# Recognizing a LytR/AlgR Response Regulator with an Antibody Fv

A surface that mixes charged and hydrophobic groups poses a double problem: a partner must cover the greasy parts while compensating the polar ones for the water they lose. The site considered here, built from strands, loops and helices of a LytR/AlgR family response regulator from Bacteroidales, is such a surface. The binder is an antibody Fv. Every structure and binding outcome described below comes from computation, and none has been measured.

Target sequence, possibly one domain of the protein: MKWFELLQQPQEEIESIFVKSDYKLIQVELKNILYIEGLKDYIKIYEENSPKPILSLMSMKSIEELLPASRFIRVHRSYIVQKDKIRIIDRGRIVFGKNYIPVSDSYKQIFQDFLNKRS

Starting Fv: VH: EVQLLESGGGVVQPGGSLRLSCAASGFTFSKSDMNWVRQAPGRGLEWVSAISSSGGNTYYADSVKGRFTISRDNSKNTLYLQMNSLRAEDTAVYYCAKLGLDSDTVSIEDLKEYWGQGTLVTVSS VL: DIVMTQSPLSLPVTPGEPASISCRSSQSPLAPGIPVPADWYLQKPGQSPQLLIYLDSNRASGVPDRFSGSGSGTDFTLKISRVEAEDVGVYYCMQSTWTPTTFGQGTRLEIK

Predicted starting complex, target first:
Amino acid sequence: MKWFELLQQPQEEIESIFVKSDYKLIQVELKNILYIEGLKDYIKIYEENSPKPILSLMSMKSIEELLPASRFIRVHRSYIVQKDKIRIIDRGRIVFGKNYIPVSDSYKQIFQDFLNKRS
Amino acid sequence: EVQLLESGGGVVQPGGSLRLSCAASGFTFSKSDMNWVRQAPGRGLEWVSAISSSGGNTYYADSVKGRFTISRDNSKNTLYLQMNSLRAEDTAVYYCAKLGLDSDTVSIEDLKEYWGQGTLVTVSS
Amino acid sequence: DIVMTQSPLSLPVTPGEPASISCRSSQSPLAPGIPVPADWYLQKPGQSPQLLIYLDSNRASGVPDRFSGSGSGTDFTLKISRVEAEDVGVYYCMQSTWTPTTFGQGTRLEIK
Repeated sequence: MKWFELLQQPQEEIESIFVKSDYKLIQVELKNILYIEGLKDYIKIYEENSPKPILSLMSMKSIEELLPASRFIRVHRSYIVQKDKIRIIDRGRIVFGKNYIPVSDSYKQIFQDFLNKRS
Repeated sequence: EVQLLESGGGVVQPGGSLRLSCAASGFTFSKSDMNWVRQAPGRGLEWVSAISSSGGNTYYADSVKGRFTISRDNSKNTLYLQMNSLRAEDTAVYYCAKLGLDSDTVSIEDLKEYWGQGTLVTVSS
Repeated sequence: DIVMTQSPLSLPVTPGEPASISCRSSQSPLAPGIPVPADWYLQKPGQSPQLLIYLDSNRASGVPDRFSGSGSGTDFTLKISRVEAEDVGVYYCMQSTWTPTTFGQGTRLEIK
């Protein structure tokens, strides 16, 4: 019984998703998402033109299932990044502004395969 | 105070083997990717090898691939480089280095790098 | 492999005068659209290398503000606004976007 999942179509052509934040259903446009950070019970959705993340009570597994795999890649148990937003890679990490996003050991091969295909 | 102390260098004939060690202290070794970088006498820096914090991923320069093996023991805070089939061109000072972040560092402003003092490896007949 | 090419390789400088070191990266044939930012290291005589500048322009902790870095495309520059005697050593640019990590050839800065 997850009515917001029925509203979300896990298809490669979706342009937005709905997440519950602060007791409200918020529409999040995929083009604005930089990356997603997992906390114990919450996720933080970081957007390109917003200094504050959107906080939502949901798991990394749940948000990963809502996002199209063609546009998003999981790089860490606590991080999902949008493929087209990756601009700087330094010392094995993805750089967004002033932040490093790690690529954990279990995800390094998948990430390297993605980088090789992007050329 | 952070310290990286290399040992195991020496003089060896071509085709011989050496095992370098690097004892680490003053930081969380098990959360850090580690590197070996070498410098031939009078020459520049050359990256040799890297190993992920868990030890699950290893990387090698083409010049040493198949001959050198990087490893680590996180319970002993020690990085290793097993060097086999040594050649004259492997003659260098070998540095142990932390060139990356700890696994839990998220700000680029917290970047810290540490280098050892190096250990000399001489390959000559 | 990404090749980092430095110039000049030797740089005699009068104390108090500015100095500038250039570095150029090759493009990856696998991913030509991904930027390759540069880092800068100083190796003082008899010492291990130390990080000065990372990601083109960020000064490492404890590095004096007379050191600055910049980058555009494949061209990178380290500047020292007023050279002091303690700045003597070999300067290396480096990239760590693509494996293997690669260094420039080094620029020897000397007081003349």

The prefixes H: and L: mark the antibody's heavy and light chains, and unprefixed residues belong to the target. Numbering is sequential along each chain. Each variant is made from, and compared with, the best design so far, called the working design.

## L:Ser96 to Gly

This change in CDR-L3 has a negative predicted effect. Glycine gives up a hydroxyl and loosens the backbone, but neither the starting Fv nor the variant can be placed reliably on the target, so contacts offer no explanation. The serine stays.

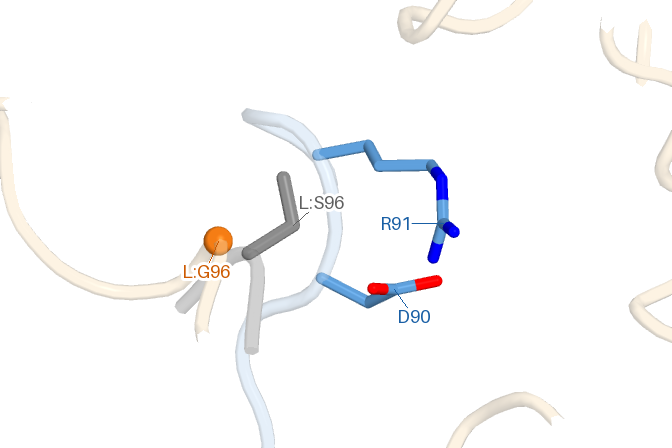
L:Ser96 to Gly near Asp90 and Arg91, with the old side chain in gray, the new residue in orange and target residues in blue. These views use one predicted model apiece and draw its polar contacts as dashes; the text follows the consensus of the predictions, so the two can differ.

## H:Asn57 to Thr and L:Ser96 to Leu

With these changes in CDR-H2 and CDR-L3, the Fv is predicted to bind worse. One replaces an amide with a branched alcohol, the other a small polar group with a hydrocarbon. The binding geometry remains uncertain and neither change can be blamed separately. Both are dropped.

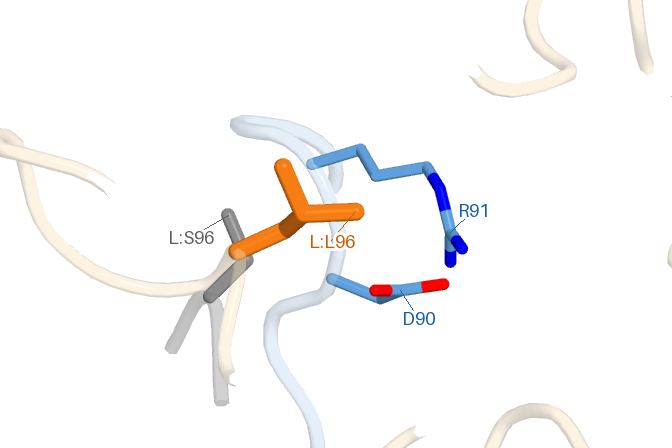
L:Ser96 to Leu, shown with target Asp90 and Arg91.

## H:Asp33 to Arg and L:Pro37 to Val

The predicted effect of this pair is negative. It reverses a charge in CDR-H1 and removes a backbone constraint in CDR-L1, but without a dependable model of the complex the cause is unknown. The starting Fv remains the working design.

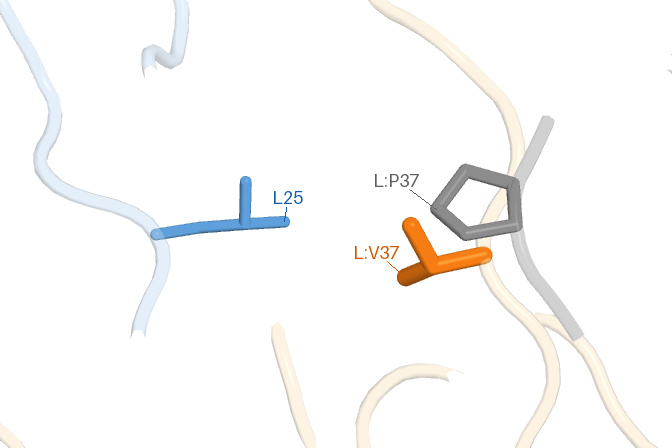
L:Pro37 to Val with target Leu25, the old binder laid onto the new pose.

## H:Ser107 to Asn

This CDR-H3 variant is predicted to bind better, and a credible binding geometry now emerges. H:Asn107 only grazes Lys98 and Asn99, too little to explain the gain directly. It may instead favor a loop shape that suits the target. The change is carried forward.

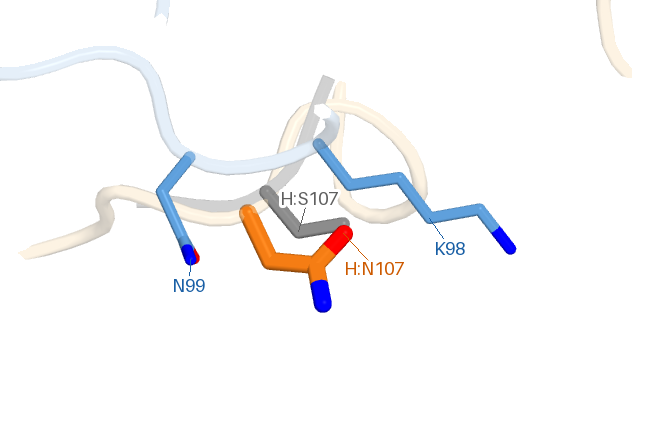
H:Ser107 to Asn beside target Lys98 and Asn99.

## H:Val106 to Thr and L:Asn58 to Arg

Together these changes have a positive predicted effect. In CDR-H3, H:Thr106 keeps the valine's main-chain hydrogen bond with Tyr100 and also lies against Tyr79 and Tyr100. In CDR-L2, where asparagine has no consistent partner, the longer L:Arg58 donates a hydrogen bond to the backbone of Gly97. Either addition could account for the gain, and both enter the working design.

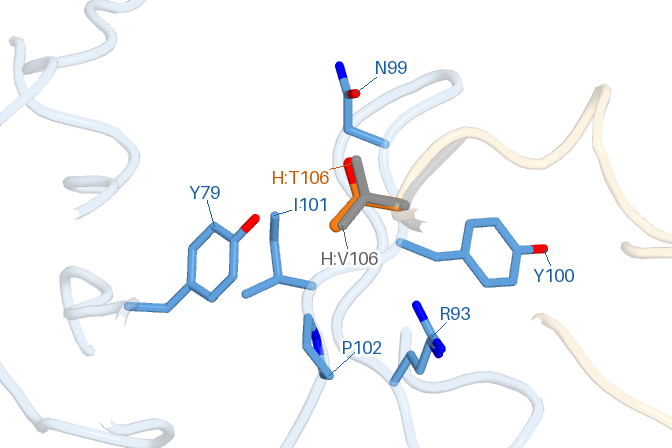
H:Val106 to Thr among target Tyr79, Arg93, Asn99, Tyr100, Ile101 and Pro102.

## H:Glu109 to Pro

Proline at this CDR-H3 position gives a variant predicted to bind far worse. H:Glu109 lies along Lys98 and forms a salt bridge with it, whereas the variant has no reliable placement at all. Proline removes the complementary charge and restricts the backbone, and either could unsettle the loop. The glutamate is retained.

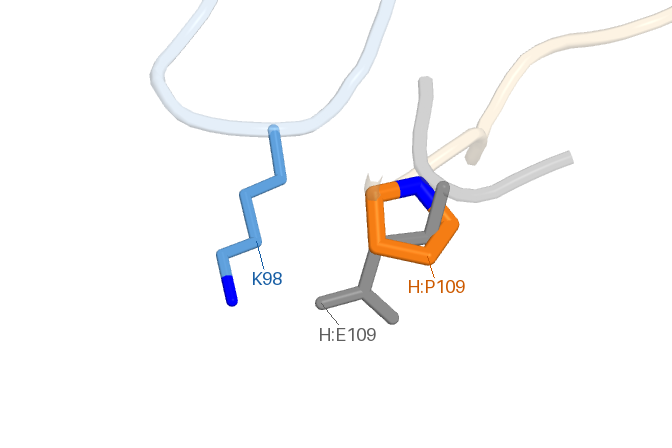
H:Glu109 to Pro, shown with target Lys98.

## L:Pro35 to Ile

Here the predicted effect is positive. The CDR-L1 proline merely brushes Arg87, while isoleucine forms a main-chain hydrogen bond with it and rests against Arg87 and Ile88. Replacing proline frees a backbone NH and relaxes the loop, which plausibly lets it pair with the target's backbone.

Elsewhere, H:Thr106 gains a hydrogen bond to Asn99, H:Leu111 meets Arg91 and L:Ile34 meets Ile86. The hydrogen bonds from H:Leu101 to Arg93 and from L:Arg58 to Gly97 disappear, as does the packing of H:Glu109 against Lys98. This variant becomes the working design.

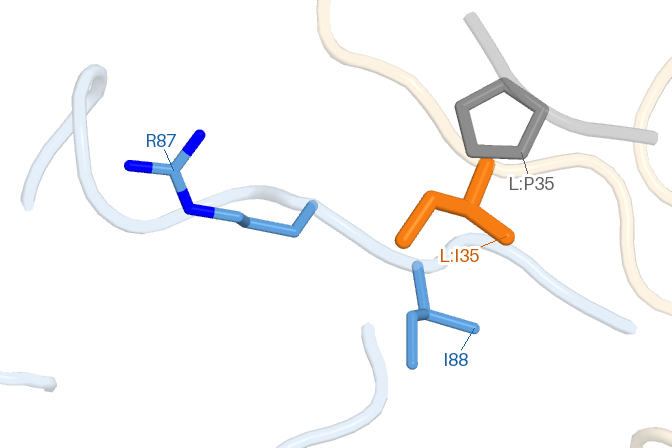
L:Pro35 to Ile beside target Arg87 and Ile88.

## H:Glu113 to Asp

With this CDR-H3 acid shortened, the Fv is predicted to bind worse. Both residues form a salt bridge with Arg91, so the contacts do not explain the difference. Glutamate's extra methylene may let it reach the arginine with less strain, and it stays in place.

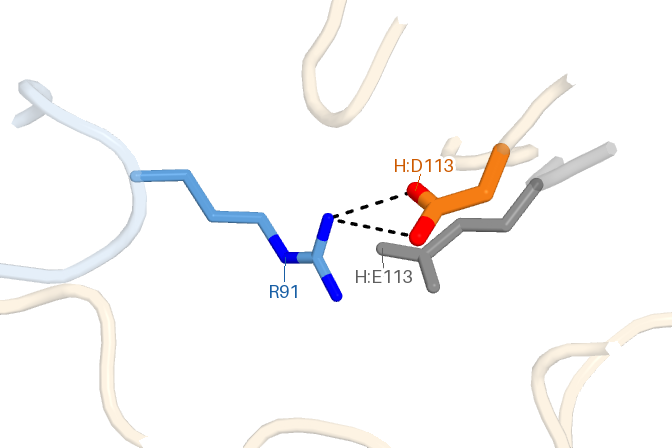
H:Glu113 to Asp, shown with target Arg91.

## L:Pro29 to Ser and L:Pro100 to Ser

The double serine variant is predicted to bind better. In CDR-L1, L:Pro29 has only a glancing contact with Ser119, and in CDR-L3, L:Pro100 has no lasting partner. Neither serine touches the target consistently, which suggests an indirect benefit, perhaps from loops that settle more freely.

L:Leu30 now contacts Ile89, the H:Leu101 backbone regains its bond to Arg93, and H:Glu109 again lies along Lys98. Meanwhile H:Thr106 loses its Asn99 bond and Tyr100 packing, and H:Leu111 leaves Arg91. Both serines are kept, their separate contributions unknown.

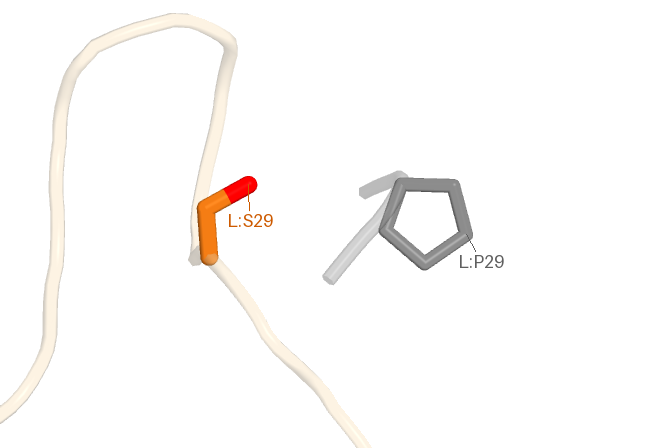
L:Pro29 to Ser, with the old binder laid onto the new pose and no target residue close enough to draw.

## H:Tyr59 to Trp and H:Thr106 to Pro

This combination has a negative predicted effect. In CDR-H2, tryptophan turns the tyrosine's marginal contact with Lys108 into packing, and H:Asn57 joins it there. H:Pro106 preserves the main-chain bond with Tyr100, presumably through its carbonyl. These contacts do not account for the decline, which might reflect strain from either the bulky indole or the rigid proline. Neither is adopted.

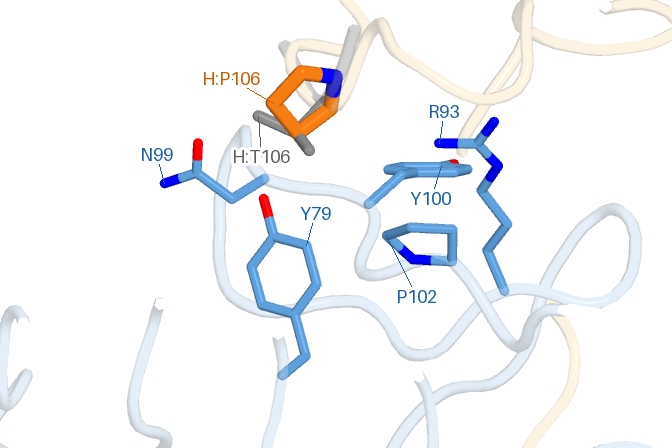
H:Thr106 to Pro among target Tyr79, Arg93, Asn99, Tyr100 and Pro102.

## H:Ile108 to Ala and L:Ile35 to Gly

Trimming both isoleucines leaves predicted binding about the same. In CDR-H3, H:Ala108 still pairs with the backbone of Lys98 and contacts Lys98 and Tyr100. L:Gly35 loses the packing against Ile88 but keeps the main-chain bonds, which by now involve Arg87 and Ile89.

Backbone pairing therefore seems to matter more than bulk at these positions, although other shifts may compensate. H:Thr106, H:Leu111 and L:Leu55 gain packing against Tyr100, Arg91 and Asp90, respectively, while H:Glu109 loses its packing against Lys98. The working design keeps its isoleucines.

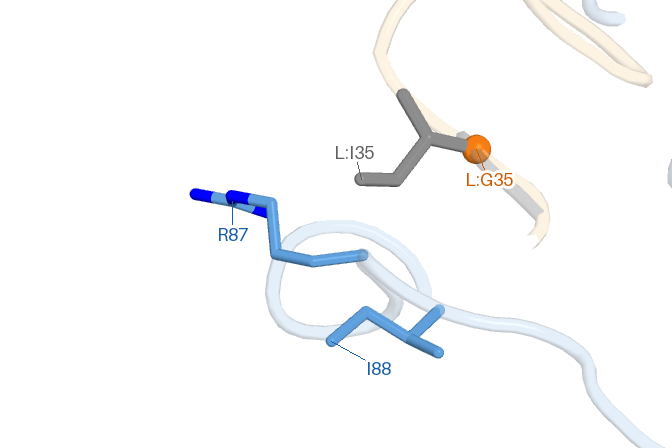
L:Ile35 to Gly beside target Arg87 and Ile88.

## H:Ile108 to Pro

This variant is predicted to bind worse. Proline still touches Lys98 and Tyr100, but the main-chain hydrogen bond with Lys98 is gone. Alanine keeps that bond and appears tolerated, so proline's missing NH is the likely cause. H:Glu109 also loses its packing against Lys98, and new contacts from H:Asn57 to Lys108 and from H:Thr106 to Asn99 and Tyr100 do not make up the difference. The change is discarded.

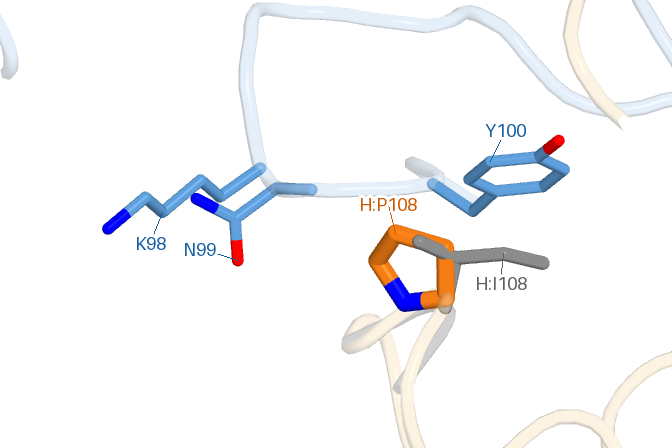
H:Ile108 to Pro with target Lys98, Asn99 and Tyr100.

## H:Thr105 to Pro and L:Ile35 to Tyr

For this pair the predicted effect is negative. The H:Thr105 backbone hydrogen-bonds to Arg93, whereas that of proline bonds to Tyr79, and the new residue nestles against Tyr79 and Pro102. Further along CDR-H3, H:Thr106 and H:Ile108 lose their main-chain bonds with Tyr100 and Lys98, and H:Ile108 parts from Tyr100.

L:Tyr35 keeps the backbone pairing with Arg87 and Ile89 but not the packing against Ile88. Contacts appear between H:Asn57 and Lys108, H:Leu111 and Arg91, and L:Leu55 and Asp90. Disrupted CDR-H3 pairing is a plausible cause, though neither change is tested alone. Both are set aside.

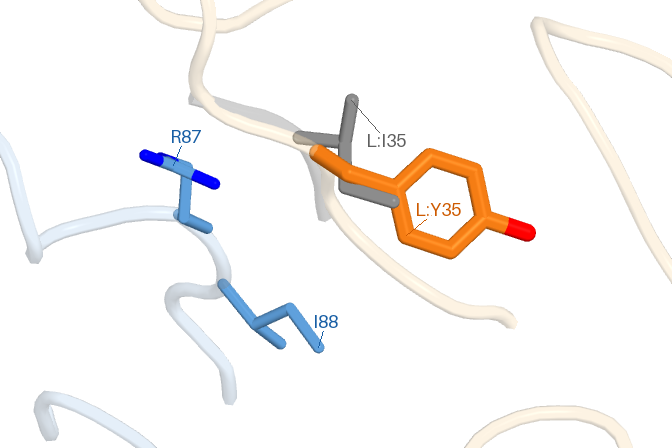
L:Ile35 to Tyr beside target Arg87 and Ile88.

## H:Gly56 to Val

The predicted effect of this CDR-H2 change is roughly neutral. Glycine scarcely reaches Asp105, while valine sits against it. A hydrocarbon probably gains little beside a carboxylate, which prefers water or hydrogen-bond donors. The glycine stays.

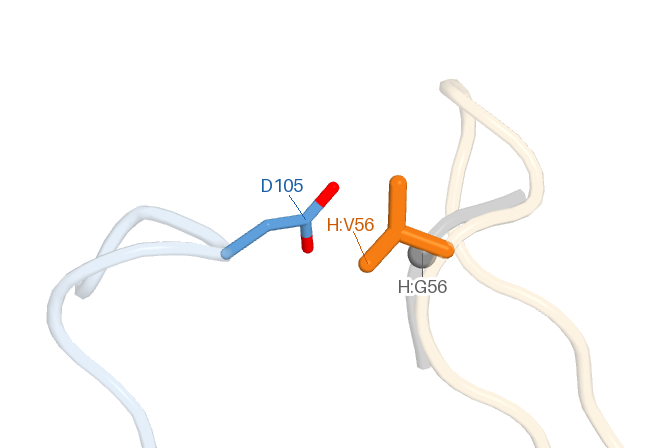
H:Gly56 to Val, shown with target Asp105.

## The resulting design

The best design overall carries H:Val106 to Thr, H:Ser107 to Asn, L:Pro29 to Ser, L:Pro35 to Ile, L:Asn58 to Arg and L:Pro100 to Ser. It is predicted to bind far better than the starting Fv, with a confidently modelled interface.

Final Fv: VH: EVQLLESGGGVVQPGGSLRLSCAASGFTFSKSDMNWVRQAPGRGLEWVSAISSSGGNTYYADSVKGRFTISRDNSKNTLYLQMNSLRAEDTAVYYCAKLGLDSDTTNIEDLKEYWGQGTLVTVSS VL: DIVMTQSPLSLPVTPGEPASISCRSSQSSLAPGIIVPADWYLQKPGQSPQLLIYLDSRRASGVPDRFSGSGSGTDFTLKISRVEAEDVGVYYCMQSTWTSTTFGQGTRLEIK

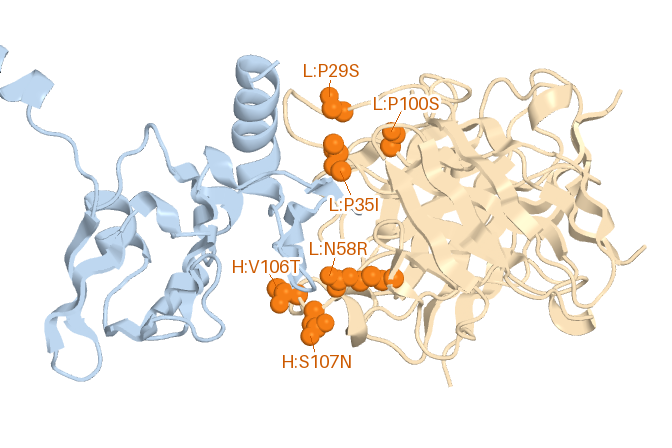
The whole final complex, with the target in pale blue, the binder in pale orange and side chains that differ from the start as orange spheres.

## What this target wants from a binder

The predictions favor loops that pair with the target's backbone: H:Thr106 and H:Ile108 with Tyr100 and Lys98, L:Ile35 with Arg87 and Ile89, and L:Ser96 and L:Thr97 with Arg91 and Gly92. At H:108 and L:35, a free backbone NH appears more important than a large side chain. Serine is preferred to glycine at L:96, and asparagine to serine at H:107.

They also favor complementary polar partners. H:Glu109 meets Lys98, while H:Glu113 and L:Asp39 meet Arg91. Arg93 bonds to the CDR-H3 backbone, and Asp105 accepts hydrogen bonds from H:Ser52, H:Ser54 and H:Asn57. Hydrophobic cover comes from L:Trp98 against Val103, Phe111 and Leu115, from L:Leu30 and L:Ile34 around Ile89, and from L:Leu55 and H:Leu101 at Tyr100, although no variant tests these nonpolar residues.

The predictions disfavor shortening H:Glu113 and placing proline in the target-facing stretch of CDR-H3, most clearly at H:108 and H:109. Extra packing alone brings no dependable gain. The favored binder keeps its backbone free to pair and its acids within easy reach of Arg91 and Lys98.